# A nanobody against an Enterococcus LytTR domain protein

A loop proline, flanked by glutamates and other charged residues, stands out on the surface of this target, a LytTR family DNA-binding domain-containing protein from Enterococcus. The binder is a 118-residue nanobody (VHH). Every structure and every statement about binding here comes from computational prediction, not from measurement.

Target sequence: MKDSQTEKNQIQKVLNSCHQKTFIDRLPNQRHLSFLMGSRSIRVDISTIYFIETSPTPHKLILYGEDIMYEFYGKMDDLTDEYPELLRVHKSFLINPHQIKSIDYKSRTIIFPEEYSCNFPLVKTKLLKKMFHN

Starting nanobody: EVQLVESGGGLVQPGGSLRLSCAASGYTSNIIRVGWYRQAPGKGREFVAAIIVDVDERYADSVKGRFTISRDNSKNTVYLQMNSLRAEDTAVYYCAAIVSGSGFRAYWGQGTQVTVSS

In silico complex, binder last:
Amino acid sequence: MKDSQTEKNQIQKVLNSCHQKTFIDRLPNQRHLSFLMGSRSIRVDISTIYFIETSPTPHKLILYGEDIMYEFYGKMDDLTDEYPELLRVHKSFLINPHQIKSIDYKSRTIIFPEEYSCNFPLVKTKLLKKMFHN
Amino acid sequence: EVQLVESGGGLVQPGGSLRLSCAASGYTSNIIRVGWYRQAPGKGREFVAAIIVDVDERYADSVKGRFTISRDNSKNTVYLQMNSLRAEDTAVYYCAAIVSGSGFRAYWGQGTQVTVSS
Repeated sequence: MKDSQTEKNQIQKVLNSCHQKTFIDRLPNQRHLSFLMGSRSIRVDISTIYFIETSPTPHKLILYGEDIMYEFYGKMDDLTDEYPELLRVHKSFLINPHQIKSIDYKSRTIIFPEEYSCNFPLVKTKLLKKMFHN
Repeated sequence: EVQLVESGGGLVQPGGSLRLSCAASGYTSNIIRVGWYRQAPGKGREFVAAIIVDVDERYADSVKGRFTISRDNSKNTVYLQMNSLRAEDTAVYYCAAIVSGSGFRAYWGQGTQVTVSS
């Protein structure tokens, strides 16, 4: 009886762990950003993204990340809405806050690894200070 | 930690209304965005509406004019008023809070079912 109850408790812990893992995997919080590039469907781990900017090419965006760069058709507002893990700091920039190396508040510049950078408007300064310096 | 509890889902006829609530508790002072997302069976996650600190509310095109997001800071609660509901609004609705600070994280509720059916 006691061994049976202990086994049930262990089974319940495993089920809870599996449910939690499966629940996280099935939550709307996507770990990948996906897009089409020609005939290919590309999936990018969000954690590797530095930022996404509007391309000089109409209707295209450019994604920069760890050893990656992609240009693809997309709308910045759509990505901003779909991926709450990313922060819209400018009409032209959607950034990964976890990849920020430093923020220069005088020049209003966000610095990422490999010397990538993007600018932010003055009105975003308080948000970035609160976010980055917590 | 932030905990989110959704409520207000249910079964409603087409053209009806529901109001969803997302009550936040825990370390809520660092929340910078609260949004509603939905997932219908066999489909991916779809953005519905969001309130973002220092920015206007955002809505998906499919819900503009029918849904209204609002907040009551005294209760740490965000609402989604859903009017003129349609069959295609049937989904599990989740709220998500984006918290600034160490770890910059999204916290998700468990979801509340909305079913629009005759």

Residues are numbered sequentially along each chain, with no antibody numbering scheme. Each mutant is made from the current lead and compared with it. The first lead is the starting nanobody, which the model cannot place reliably on the target.

## CDR3 positions 103 and 104

F104H likely disfavors complex formation in the model. It exchanges a phenyl ring in the nanobody's CDR3 for a smaller, polar imidazole. Neither version docks convincingly, so no contacts explain the drop.

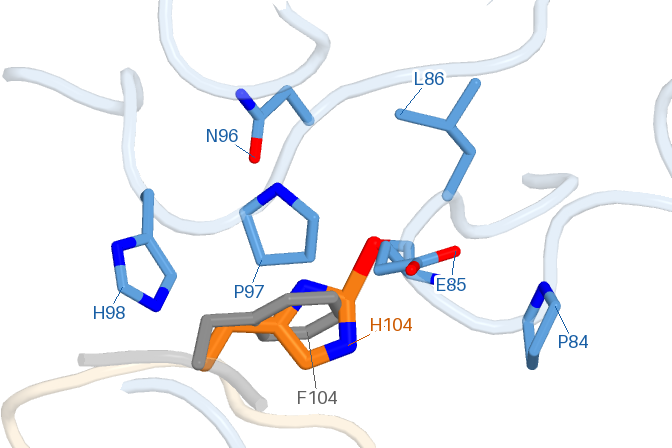
F104H near target P84, E85, L86 and H98, with the old binder laid onto the new pose, the old side chain in gray, the new one in orange and target residues in blue. In every panel, a dashed line is a polar contact in that particular model; the discussion ignores those that don't recur across predictions.

Next to the current lead, G103H/F104T is predicted to bind worse. One replacement adds a side chain at a flexible glycine, and the other trades the ring for a short, branched alcohol. The placement stays uncertain, and their effects cannot be separated.

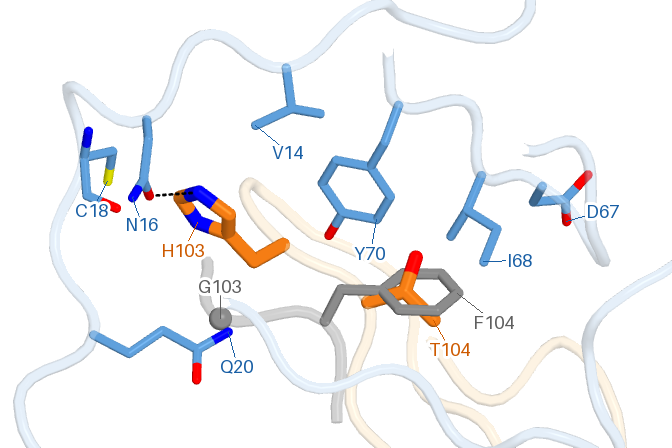
G103H/F104T near target N16, C18, D67 and Y70, with the old binder laid onto the new pose.

## The CDR1 and CDR2 arginines, alongside CDR3

R58H behaves as a compromised binder in the prediction. This CDR2 position loses length and most of its positive charge, but without a dependable pose the cost cannot be tied to a target residue.

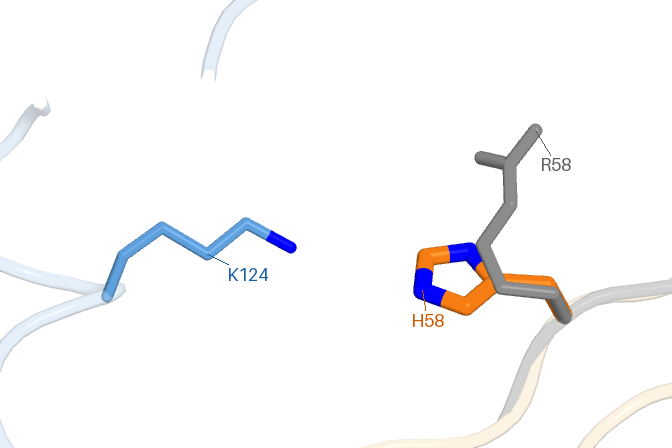
R58H near target K124, with the old binder laid onto the new pose.

R58K/S100R is expected to disfavor complex formation. It keeps a positive charge in CDR2 and adds another in CDR3, in place of a small serine. The binding mode remains unresolved, and either replacement could be responsible.

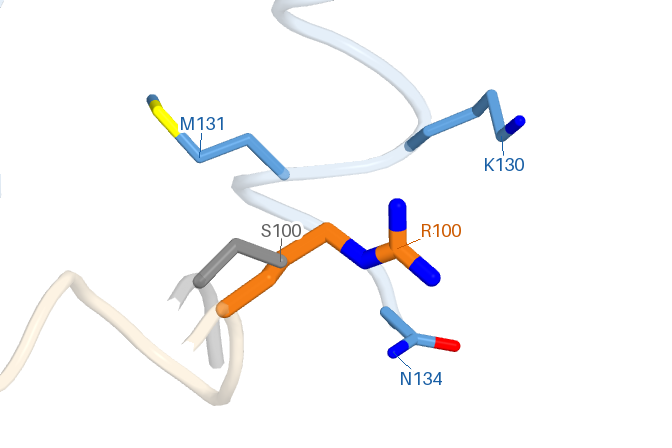
S100R with target K130, M131 and N134.

Compared with the current lead, R33V has weaker predicted binding. Valine removes the charge and the side-chain hydrogen-bond donors from this CDR1 position, and again no trustworthy contacts emerge.

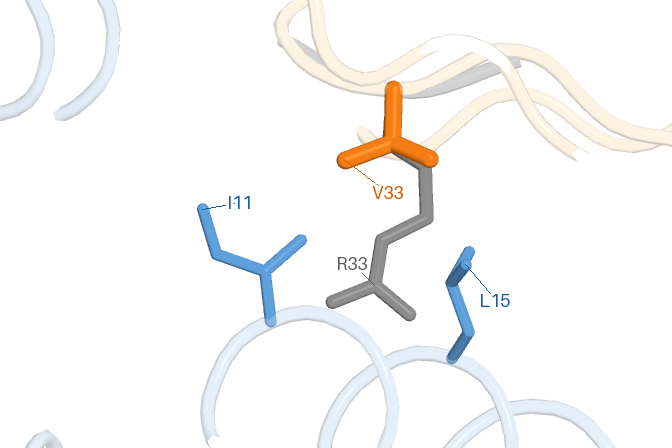
R33V near target I11 and L15, with the old binder laid onto the new pose.

F104Q is modelled as a poorer binder. Glutamine can form hydrogen bonds but lacks the flat aromatic face of phenylalanine, and the nanobody still finds no settled position.

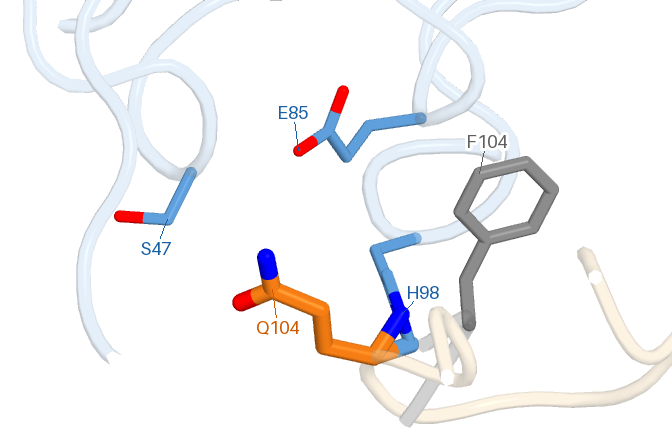
F104Q near target S47, E85 and H98, with the old binder laid onto the new pose.

R58K/G103R likely works against the predicted complex. Lysine again replaces the CDR2 arginine, this time with a long, charged side chain added at the CDR3 glycine. The structure is too uncertain to show why it falls behind.

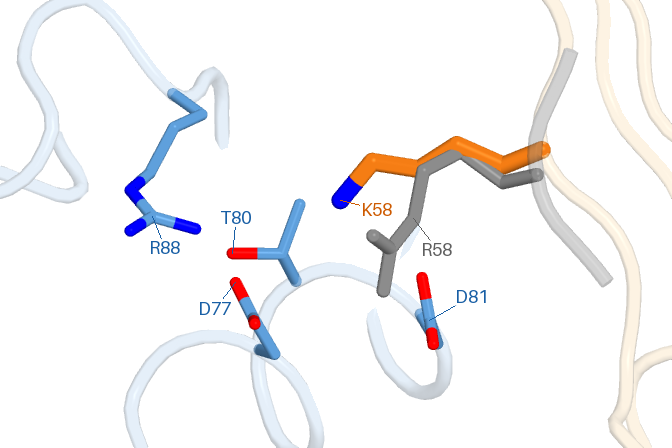
R58K with target D77, T80, D81 and R88.

Against the current lead, R58G is computed to bind less well. Removing the whole side chain leaves the docking as ambiguous as before, so the starting sequence remains the lead.

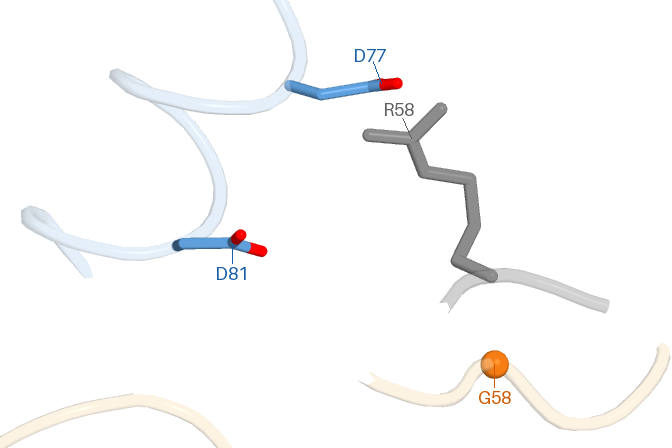
R58G with target D77 and D81.

F104Y behaves as a greatly improved binder in the model and becomes the current lead. A well-defined pose now appears. The tyrosine hydrogen-bonds to the backbone of target P84 and L86 and rests against target L87, P97 and M131, while its own backbone hydrogen-bonds to target H98.

The only addition is a hydroxyl, which suggests that this pocket suits a ring with a polar tip that can reach the backbone. That reading fits the earlier mutants: phenylalanine has no such tip, and histidine and glutamine are polar but have less reach and less nonpolar surface.

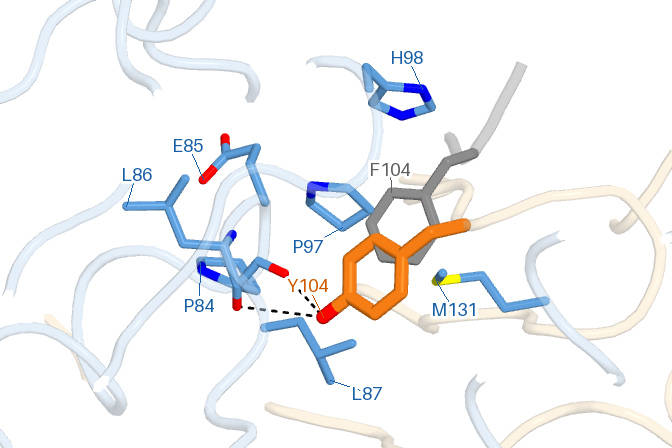
F104Y with target P84, L86, L87, P97, H98 and M131.

R58F/S100W is predicted to disfavor complex formation strongly. In the lead, nanobody R58 forms a salt bridge with target D81, and nanobody S100 only grazes target L127, K130 and M131. The mutant loses its defined pose. Phenylalanine cannot make the salt bridge and tryptophan may be too large for the space beside the target helix, but the pair does not show which matters more.

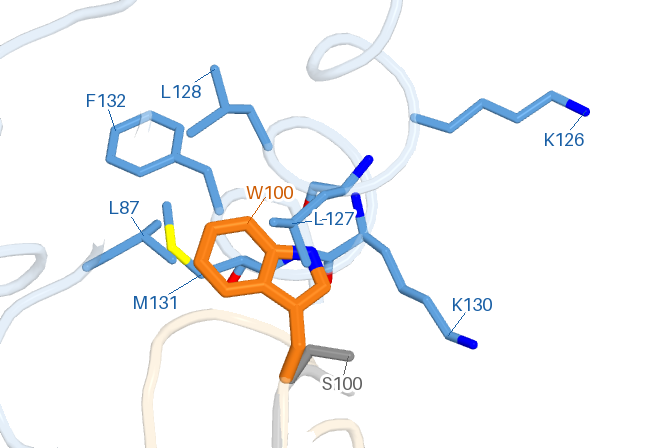
S100W near target L127, K130 and M131, with the mutant laid onto the earlier design's pose.

Next to the current lead, R33H is expected to bind far worse. Nanobody R33 hydrogen-bonds to the backbone of target T80 and D81 and lies against target P84, whereas the histidine mutant has no reliable placement. Arginine's long, donor-rich side chain probably reaches carbonyls that histidine cannot, which would also fit the earlier result with valine.

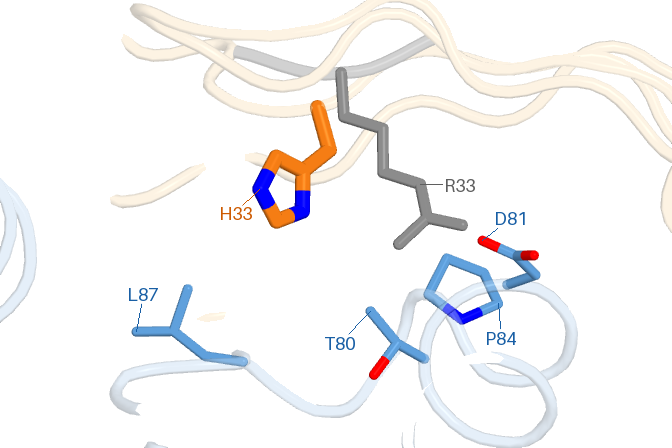
R33H with target T80, D81, P84 and L87.

R58H/G103N is modelled as a severely compromised binder. The lead has the salt bridge from nanobody R58 to target D81 and a main-chain hydrogen bond from nanobody G103 to target M131, and the mutant no longer docks with any certainty. R58H was already unfavorable alone in the starting sequence, but the asparagine's share is unknown.

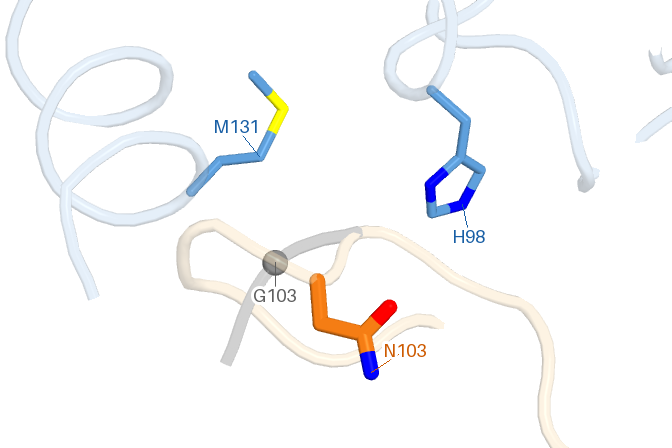
G103N near target H98 and M131, with the mutant laid onto the earlier design's pose.

## CDR3 and the target's C-terminal end

S102P likely leaves predicted complex formation about unchanged. Nanobody S102 only brushes target N134, while proline sits more fully against it. The pose also shifts, and framework R45 of the nanobody loses its packing against target P28. The gain and loss may cancel, and the lead keeps its serine.

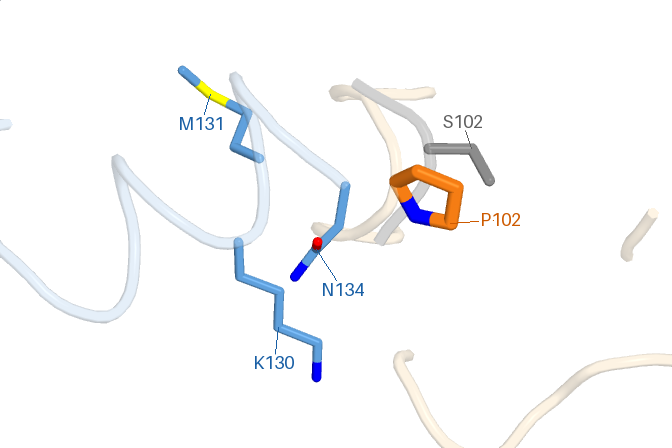
S102P with target K130, M131 and N134.

Relative to the current lead, S100A/A106V is predicted to bind far better, and both replacements are carried forward. Alanine at 100 nestles against target M131, which serine hardly reached. Valine at 106 meets target P84, where the old alanine had no consistent partner. Small nonpolar groups plausibly suit these methionine and proline surfaces, though neither replacement is tested alone.

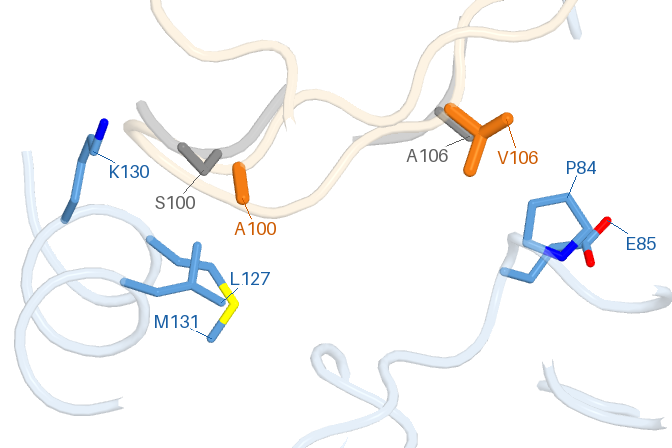
S100A/A106V with target P84, E85, L127, K130 and M131.

S102R behaves in the model as a binder roughly equivalent to the current lead and is not kept. The serine makes glancing contact with target K130, M131 and N134, and the arginine leans on N134. As with proline, closer contact with this last residue of the target chain brings no clear benefit.

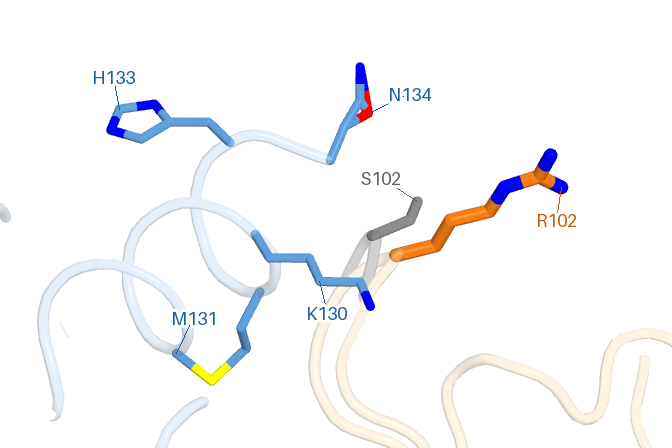
S102R with target K130, M131, H133 and N134.

G103L is computed to disfavor complex formation, so glycine stays. The main-chain hydrogen bond from nanobody G103 to target M131 disappears, and leucine keeps only marginal contact with that residue. The loop may need glycine's compactness or backbone freedom here. Consistent with this, the mutants carrying histidine, arginine or asparagine at 103 also fell behind, although each had a second replacement.

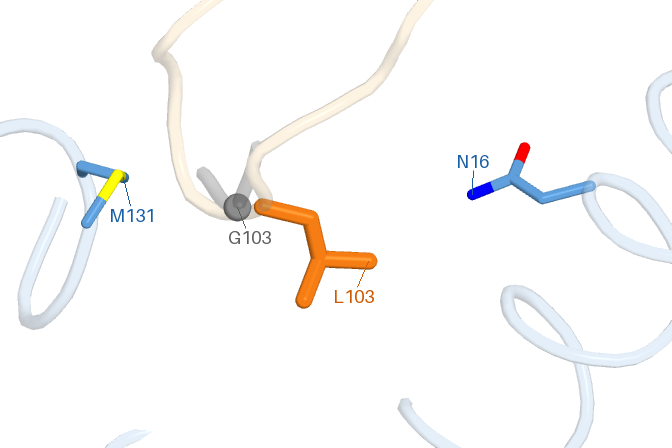
G103L near target N16 and M131, with the old binder laid onto the new pose.

Next to the current lead, I98V/S102G has better predicted binding and takes its place. Valine at 98 keeps isoleucine's contact with target P84 using one carbon fewer. Glycine at 102 forms a main-chain hydrogen bond with target K130 in place of serine's light contacts, and nanobody V106 gains contact with target E85. A more flexible, less crowded loop may settle closer to the target, but the gain cannot be assigned to either replacement.

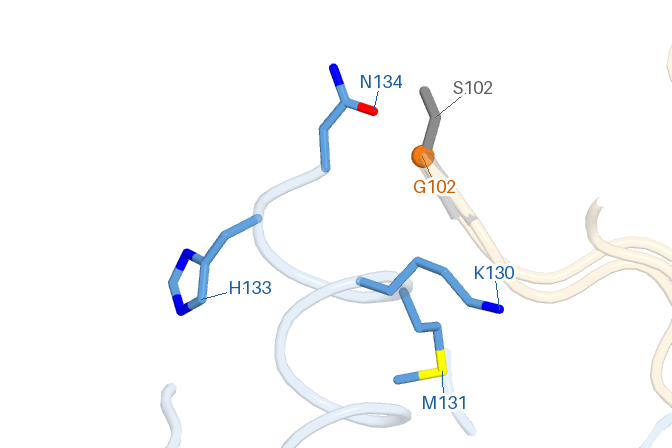
S102G with target K130, M131, H133 and N134.

## The complete interface

The best design overall carries I98V/S100A/S102G/F104Y/A106V, all in CDR3. It has a confidently modelled interface and is predicted to bind far better than the starting nanobody.

Final nanobody: EVQLVESGGGLVQPGGSLRLSCAASGYTSNIIRVGWYRQAPGKGREFVAAIIVDVDERYADSVKGRFTISRDNSKNTVYLQMNSLRAEDTAVYYCAAVVAGGGYRVYWGQGTQVTVSS

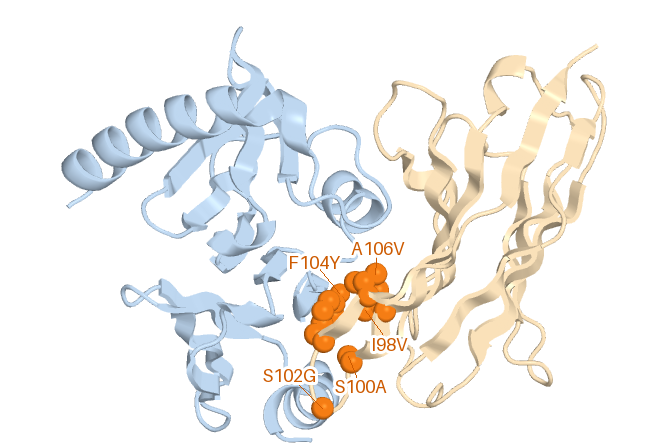
The final complex, with the target in pale blue, the nanobody in pale orange and the side chains that differ from the start as orange spheres.

## What the target asks of a binder

The predictions favor an interface centered on target P84. Tyrosine at nanobody position 104 is the best-supported choice, combining ring packing against target L87, P97 and M131 with hydrogen bonds to the backbone of the P84 loop. Phenylalanine, histidine and glutamine all fare worse there.

Around it, the models favor modest nonpolar side chains: valines at nanobody 98 and 106 against target P84, and alanine at 100 against target M131. These were each introduced with another replacement, so their individual value is less certain. Glycines at nanobody 102 and 103 bond through the main chain to target K130 and M131. Position 102 also tolerates serine, proline or arginine, while larger residues at 103, and arginine or tryptophan at 100, appear only in poorer mutants.

The acidic stretch of the target pairs with arginines. Nanobody R33 reaches the backbone of target T80 and D81, and nanobody R58 forms a salt bridge with D81. Framework residues, none of them varied, complete the modelled interface: nanobody R45 forms a salt bridge with target E85, Y37 and F47 contact target D81 and E82, and W108 covers target P28 and P84. The predictions favor keeping this framework face and avoiding replacements at R33 and R58, since every mutant that altered either arginine fell behind.